# Interface edits in a nanobody modelled against a DUF6950 protein

The target is a DUF6950 domain-containing protein from Sphingomonadaceae: MIARRPDWEVRLSAYLAERFDAIVFEWGASDCALYTADAVLAMTDADIAARFRGKYSTAAGSAKALRKYGAGTLKDTFDTLLPPKPVGYARRGDVVMHDGAVGICIGADALFMRLPEAGPGLERIPRPDWSHAWSVG

The starting binder is a nanobody (VHH) of 119 residues: EVQLVESGGGLVQPGGSLRLSCAASGFTFSDYSMSWVRQAPGKGLEWIGRILRAGTTLYNPSLKSLVTISRDNSKNTLYLQMNSLRAEDTATYYCARIISGAYGDYDIWGQGTTVTVSS

Computed backbone of the complex, before any changes:
Amino acid sequence: MIARRPDWEVRLSAYLAERFDAIVFEWGASDCALYTADAVLAMTDADIAARFRGKYSTAAGSAKALRKYGAGTLKDTFDTLLPPKPVGYARRGDVVMHDGAVGICIGADALFMRLPEAGPGLERIPRPDWSHAWSVG
Amino acid sequence: EVQLVESGGGLVQPGGSLRLSCAASGFTFSDYSMSWVRQAPGKGLEWIGRILRAGTTLYNPSLKSLVTISRDNSKNTLYLQMNSLRAEDTATYYCARIISGAYGDYDIWGQGTTVTVSS
């Protein structure tokens, strides 16, 4: 069972603030899954993406990595990594999904990576648009 | 038979406004996020924006001040309002359905509607 550090709030806030306007989408480095896993790492010292690092650098490579090292899809893989919960119960620091991408709940909104064509940074997606959620700690 | 059909294109003067429609059929429209994409003559595809299932809109920053995306789930219709049109907005405009559970992929496209901005 993954546990949050006592200072998880400060660490998460710092992690997100540093990236809010600056993070750039890059498969295998800072895609939606790795950005999300790095937020979990900051809060917990647990690297839920450890077995995926260095295994892919393209969209097609990420799909193969999910089949080889995960549970096939991103959703099914997160089901094996973190406890699922109803979207309405997601709290700050939990992982959420919309349209097949993962991000981090910050309250009424969650922060997701922007798609490459939209430029660098994170975008806010409100709770009504989330499809799935998982507990971090 | 899943279909998306765009309409409302045509000739418009610079500075003018135009509203495009995208009629959806053959699927539960309210379950899907939708995008507008355009292609100017001789150019690649340019993402305009998307509207999520619950109505959140996300826009290409370079177009954000010129466009508004909306949806009417009771009419299975997606809209694109364009204002202050310029010659560079001449393009074929497509609506596209975002795959449920898949990130950034479109599985159904309309045939497109052509907008020409010209004096």
């Amino acid at each position: 069972m993954i546990a949050r550090r006592p200072d998880w709030e400060v660490r998460l806030s710092a992690y997100l603030a540093e990236r809010f306007d600056a993070i750039v989408f890059e498969w295998g480095a800072s895609d939606c899954a790795l950005y999300t896993a790095d937020a979990v790492l900051a809060m917990t010292d647990a690297d839920i993406a450890a077995r995926f690092r260095g295994k892919y650098s393209t969209a097609a490579g990420s799909a193969k990595a999910l089949r080889k090292y995960g549970a096939g899809t991103l959703k099914d893989t997160f089901d094996t990594l973190l406890p699922p919960k109803p979207v309405g119960y997601a709290r700050r620091g939990d992982v959420v999904m919309h349209d097949g991408a993962v991000g981090i709940c910050i309250g009424a909104d969650a922060l997701f990576m922007r798609l490459p064509e939209a430029g660098p940074g994170l975008e806010r997606i409100p709770r009504p648009d989330w499809s799935h959620a998982w507990s971090v700690g | 038979e899943v279909q998306l059909v765009e309409s409302g294109g045509g000739l418009v003067q610079p500075g003018g406004s135009l509203r495009l429609s995208c009629a959806a059929s053959g699927f539960t429209f309210s379950d899907y996020s939708m995008s507008w994409v355009r292609q100017a003559p001789g150019k690649g595809l340019e993402w305009i924006g998307r509207i999520l299932r619950a109505g959140t809109t996300l826009y290409n920053p370079s177009l954000k001040s010129l466009v508004t995306i909306s949806r009417d789930n009771s009419k299975n219709t997606l809209y694109l309002q364009m204002n202050s049109l310029r010659a560079e907005d001449t393009a074929t405009y497509y609506c596209a359905r975002i795959i449920s559970g898949a990130y950034g992929d479109y599985d159904i496209w309309g045939q497109g509607t052509t907008v020409t901005v010209s004096s």

Residues are numbered sequentially along each chain, without an antibody numbering scheme. All structures and binding effects described here come from computation rather than measurement.

The site on the target combines acidic residues (D99, E117, E123 and D129) with nonpolar surface, including I125 in a strand and F25, W27 and L115 in loops. In the starting model, the binder's CDR2 gathers around target D129: L52 lies against it, while R53, A54 and T56 form hydrogen bonds with it. Binder R50 and L58 both meet target E123. In CDR1, S33 reaches target D99, and in CDR3, Y103 rests on the nonpolar loop residues. Framework residues W47 and P61 touch a target helix around A118.

Each trial edits the baseline, the best design so far, which is initially the starting sequence.

## Trial 1: S33Y/Y103Q

Predicted binding with S33Y/Y103Q worsens greatly. In the baseline, binder S33 hydrogen-bonds to target D99, and binder Y103 lies against target F25, W27, A101 and L115. The variant cannot be placed reliably on the target, so its contacts are unknown. Both edits are dropped, and this trial cannot apportion the loss between them.

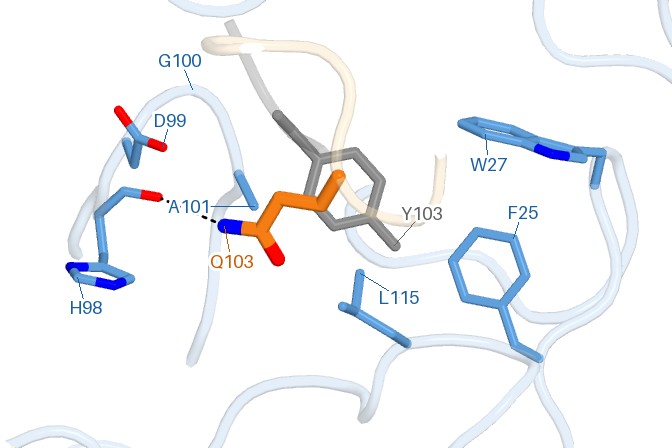
Y103Q is shown near target F25, W27, A101 and L115, with the old side chain gray, the new one orange and target residues blue. In every panel, a dashed line is a polar contact in that particular model; the text follows the consensus of the predictions, so the two can differ.

## Trial 2: Y103E

With Y103E, the binder is predicted to hold the target far less tightly. A carboxylate replaces the ring beside target F25, W27 and L115, and no dependable pose emerges. A negative charge plausibly suits neither this nonpolar patch nor the nearby target D99 and E123. The baseline stands.

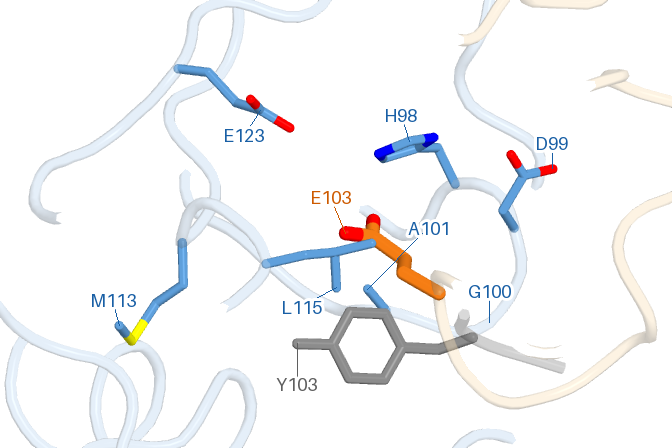
Y103E is overlaid on the earlier pose, near target D99, L115 and E123.

## Trial 3: L52Y

L52Y is expected to make the nanobody a much poorer binder. Leucine fits against target H98, I125 and D129, whereas the tyrosine variant has no trustworthy placement. The space among these residues may be too confined for an aromatic ring, and leucine stays.

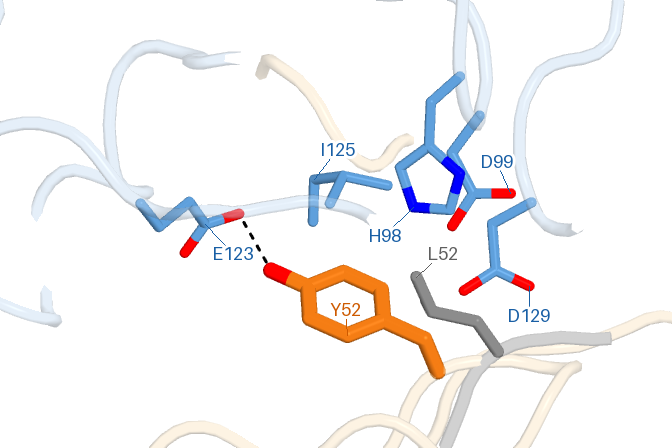
L52Y is shown with target H98, I125 and D129.

## Trial 4: L58V

Under L58V, modelled binding to the target is impaired. Leucine touches both target E123 and I125, while valine, shorter by a carbon, keeps only E123. The lost hydrophobic contact with I125 is the likely cost, and the edit is discarded.

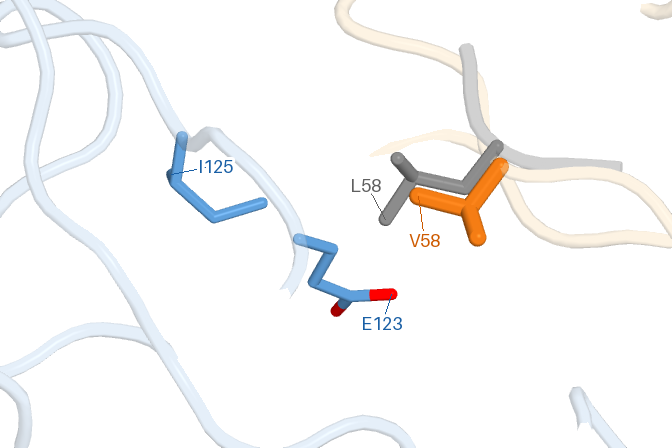
L58V is shown beside target E123 and I125.

## Trial 5: R53Y

In the case of R53Y, predicted binding suffers severely. Binder R53 hydrogen-bonds to target D129 through its backbone, and its side chain bonds to the backbone of D129. The variant yields no reliable complex, perhaps because a rigid ring fits poorly where a flexible chain lay. Arginine is retained.

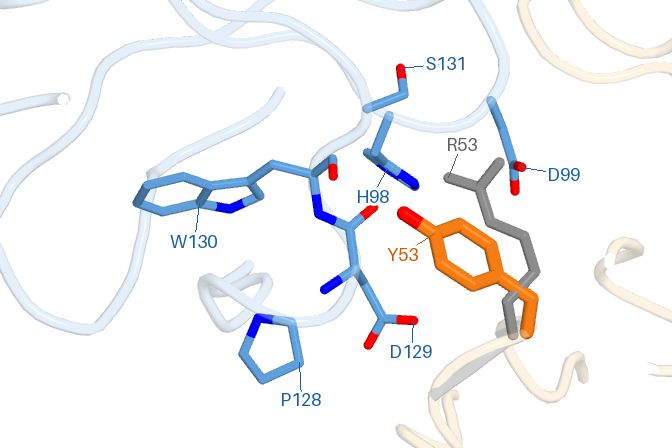
R53Y is overlaid on the earlier pose, near target D99, D129 and S131.

## Trial 6: S33H

The computed consequence of S33H is greatly weakened binding. Serine offers a compact hydrogen bond to target D99, and with histidine the binder's placement becomes uncertain. Crowding by the larger side chain is a reasonable inference, consistent with the earlier pair containing S33Y. Serine remains.

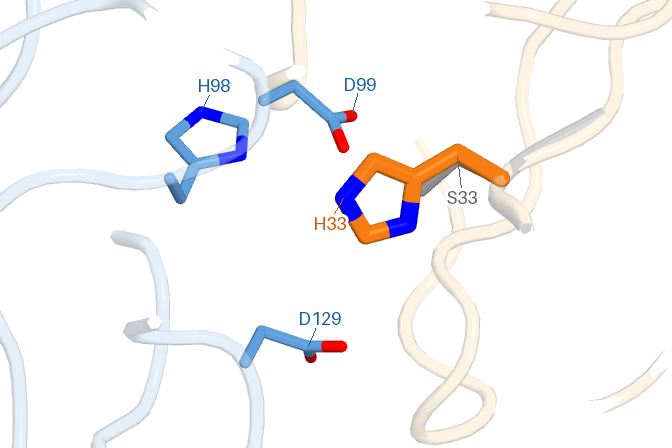
S33H is overlaid on the earlier pose, near target H98, D99 and D129.

## Trial 7: R50M/R53E

Predicted binding with R50M/R53E worsens sharply. Methionine cannot reproduce the salt bridge from binder R50 to target E123, and glutamate brings negative charge close to target D129. Both changes could disfavor an acidic site, but there is no credible pose to inspect and neither edit is isolated. The pair is dropped.

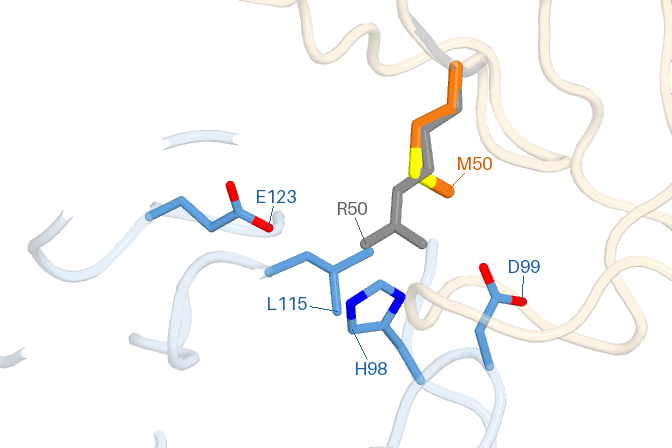
R50M is overlaid on the earlier pose, near target H98, L115 and E123.

## Trial 8: I98L/G101A

With I98L/G101A, the binder is predicted to hold the target more tightly. Both original CDR3 residues only graze target D99. Now binder L98 and A101 rest against it, and the alanine adds a hydrogen bond between the two backbones. Elsewhere, binder Y103 gains contact with target A59 and a hydrogen bond to target S62, while binder R50 loses its salt bridge to target E123.

A closer fit around the target's D99 loop seems to outweigh that loss, although neither edit can be credited alone. Both enter the baseline.

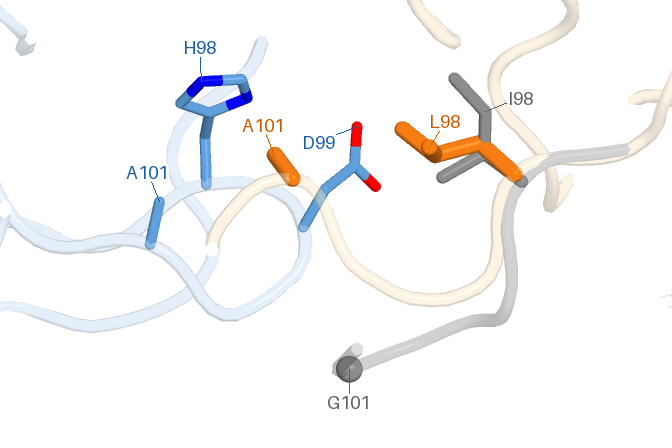
I98L/G101A is shown near target H98, D99 and A101, with the old binder overlaid on the new pose.

## Trial 9: G104P

G104P is expected to leave the nanobody binding about as well as before. Glycine scarcely reaches target L115, whereas proline contacts target F25, W27, L115 and P116. Binder R50 also meets L115 and forms salt bridges with target E117 and E123. However, binder S33 and R53 lose their hydrogen bonds to target D99 and D129, respectively, and binder A54 leaves target P128. Gains and losses apparently cancel, and the baseline keeps glycine.

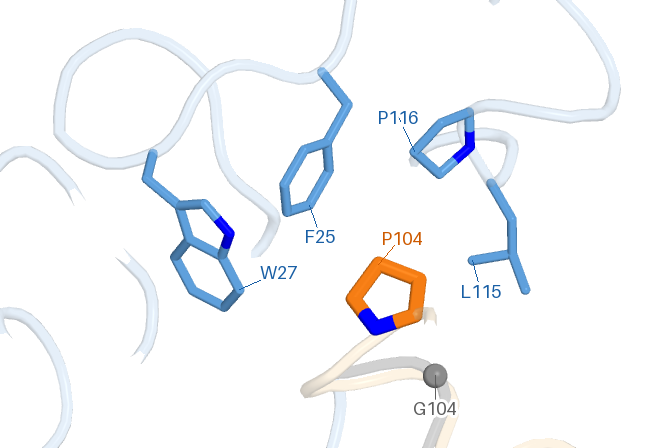
G104P is shown with target F25, W27, L115 and P116.

## Trial 10: L52F/G104M

Under L52F/G104M, modelled binding is heavily impaired. The edits enlarge both the leucine lying against target H98, I125 and D129 and the glycine near target L115, and the binder can no longer be positioned with confidence. The result echoes L52Y, but methionine could also be responsible. Neither edit is kept.

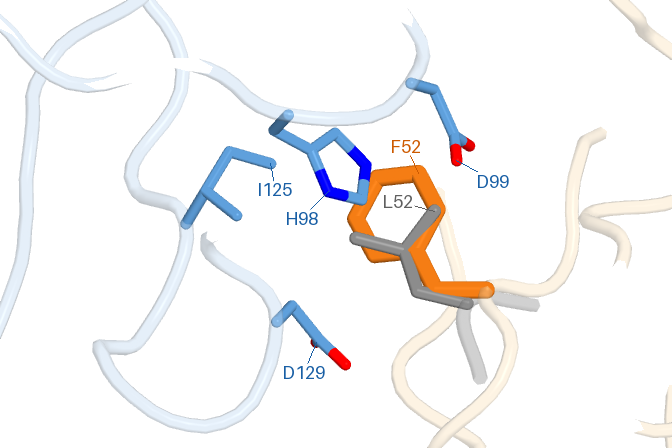
L52F is shown with target H98, I125 and D129.

## Trial 11: Y103S

In the case of Y103S, predicted binding improves. In this baseline, tyrosine touches target W27 and A59 and hydrogen-bonds to target S62. Serine retains only W27, so the contacts do not explain the gain. A small, neutral residue may let CDR3 settle more comfortably, though the earlier glutamine and glutamate variants, made before I98L/G101A, are imperfect comparisons. Y103S joins the baseline.

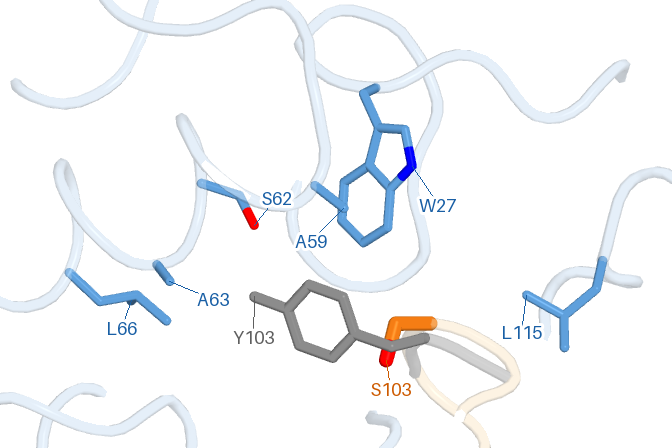
Y103S is shown with target W27, A59 and S62.

## Trial 12: L58I/A102V

The computed consequence of L58I/A102V is weakened binding. Valine extends the alanine's contact with target A101 to target W27 and C32, but isoleucine loses target I125, and binder P61 leaves target A118. New contacts from binder R50, S103 and Y106 to target L115, F25 and E117, respectively, apparently fail to compensate. The baseline is unchanged.

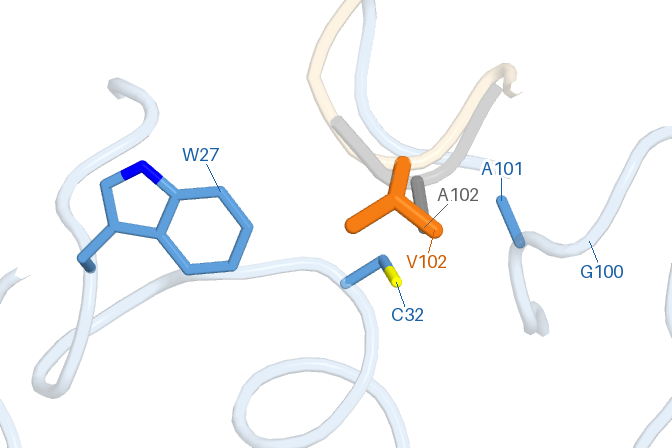
A102V is shown with target W27, C32 and A101.

## Trial 13: A101R

Predicted binding with A101R worsens greatly. Arginine preserves the backbone bond to target D99 and reaches target A101, F112 and L115, adding a hydrogen bond to the target's M113 backbone and a salt bridge to its E123. Binder R50 and Y106 also gain contacts.

Yet binder T56 loses its hydrogen bond to target D129, while binder L58 and P61 separate from target I125 and A118. Accommodating the long side chain may pry CDR2 and the adjoining framework away. Alanine stays.

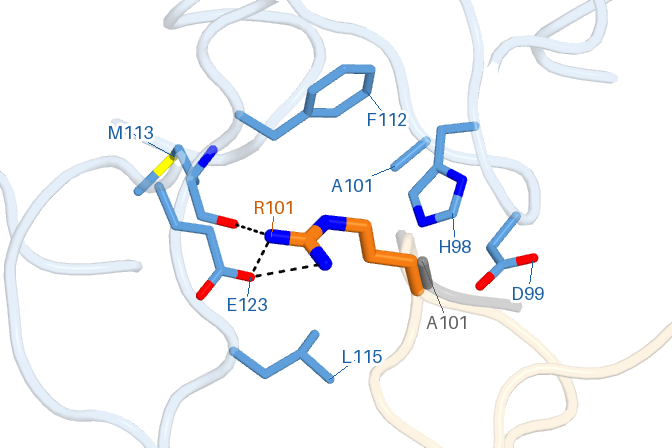
A101R is shown with target D99, F112, M113, L115 and E123.

## Trial 14: L58I

With L58I alone, the binder is predicted to hold the target less tightly. Like valine, isoleucine keeps target E123 but loses target I125. The backbone bond from binder R53 to target D129 also disappears, as does the contact of binder P61 with target A118. Since leucine and isoleucine are isomers, shape probably matters here: branching next to the backbone seems to suit this strand less well. Leucine is retained.

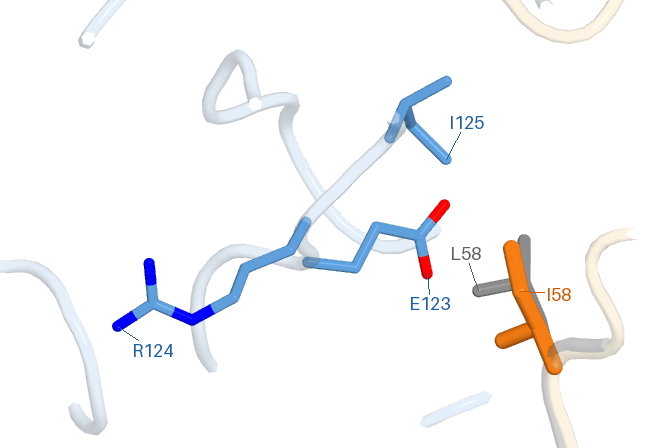
L58I is shown beside target E123, R124 and I125.

## Trial 15: R53L

R53L is expected to make little difference to binding. In the current baseline, arginine bonds to target D129 only through its own backbone, and leucine preserves that bond. The positive charge therefore seems dispensable in this context, although the earlier R53Y result cautions against assuming that any side chain fits. The edit is not carried forward.

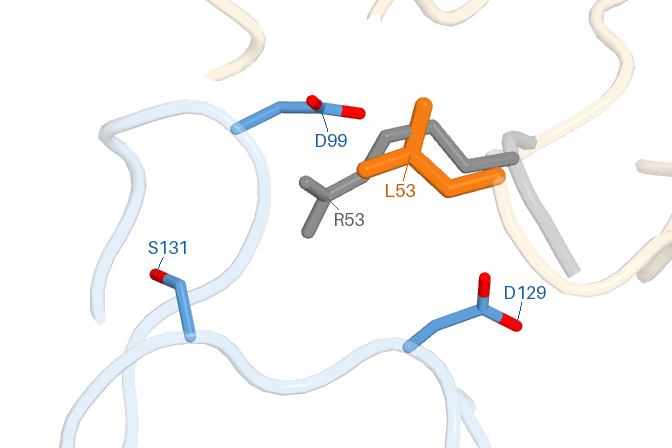
R53L is shown with target D99, D129 and S131.

## Trial 16: G104Y

Under G104Y, modelled binding is severely impaired. Tyrosine lies against target L115 and P116, where glycine only brushes L115, and binder R50 also gains contact with L115. These additions do not account for the decline. The bulky ring may strain CDR3 in a way that the compact proline does not, and glycine remains.

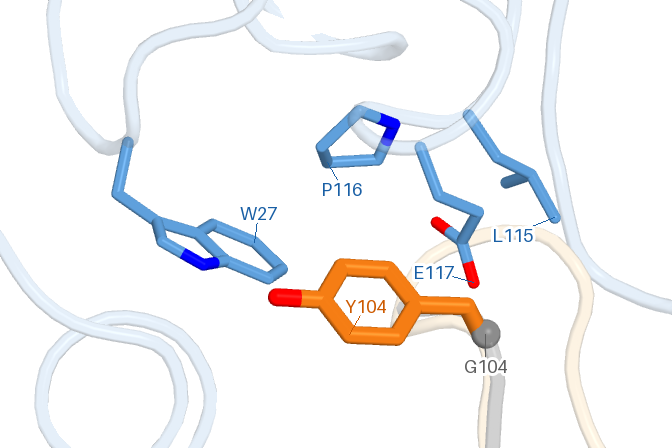
G104Y is shown with target W27, L115, P116 and E117.

## Trial 17: R50M/S100P

In the case of R50M/S100P, predicted binding suffers greatly. Binder R50 and S100 have only marginal contact with target L115 and D99, respectively, and the variant gives no reliable pose, so contacts offer little explanation. Proline might distort the backbone next to binder A101, or the acidic site might favor arginine's charge even without a salt bridge. Both edits are discarded.

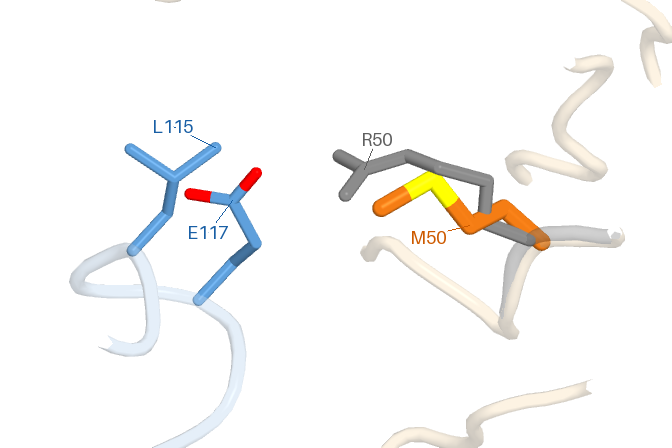
R50M is overlaid on the earlier pose, near target L115 and E117.

## Trial 18: A54G/L58P

The computed consequence of A54G/L58P is weaker binding. Glycine keeps the backbone bond to target D129 but, lacking a methyl group, loses target P128. Proline loses target I125, as the other replacements for L58 do. Binder W47 and R50 gain contact with target L115, and R50 bonds to target H98, but binder R53 loses its bond to D129 and binder P61 leaves target A118. Either edit could contribute, and neither is kept.

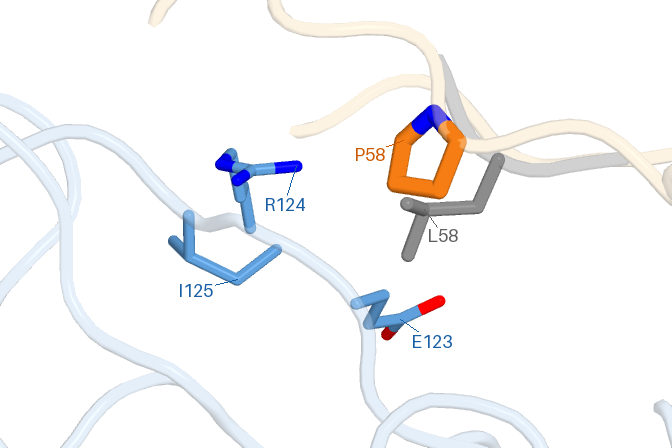
L58P is shown beside target E123, R124 and I125.

## The design carrying I98L/G101A/Y103S

The best design overall carries I98L/G101A/Y103S, all in CDR3. It is predicted to bind far better than the start, and its interface is modelled with confidence.

Its sequence is: EVQLVESGGGLVQPGGSLRLSCAASGFTFSDYSMSWVRQAPGKGLEWIGRILRAGTTLYNPSLKSLVTISRDNSKNTLYLQMNSLRAEDTATYYCARLISAASGDYDIWGQGTTVTVSS

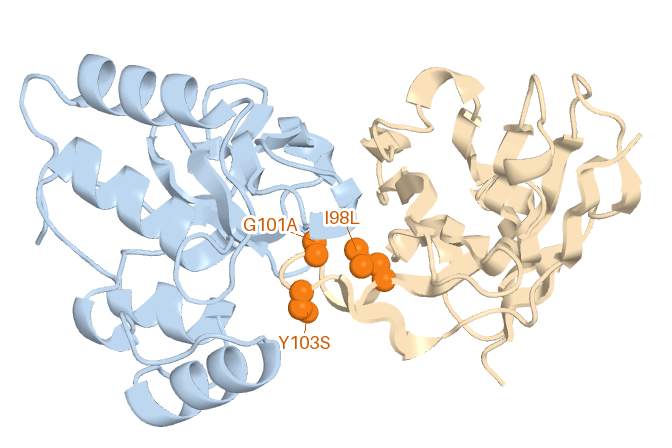
The whole complex is shown with the target pale blue, the binder pale orange and the side chains of I98L/G101A/Y103S as orange spheres.

## What this target asks of a binder

The predictions favor a binder whose CDR2 stays seated on target I125 and D129. This calls for leucine at binder positions 52 and 58, backbone hydrogen bonds from positions 53 and 54, and a hydrogen bond from T56. Position 53 accepts arginine or leucine. Alongside, framework W47 and P61 cover the target helix at A118.

Around target D99, the models favor serine at binder position 33 and the pairing of binder L98 with A101. Near target W27, they prefer a small, neutral serine at position 103 once that pair is present, with glycine or proline at 104.

The predictions disfavor histidine at binder position 33, tyrosine at 52, 53 or 104, β-branched residues at 58, arginine at 101 and glutamate at 103. R50 is prudently kept, although its replacement is never tested alone. Additional contacts do not by themselves improve predicted binding, particularly when they come at the expense of those CDR2 already makes.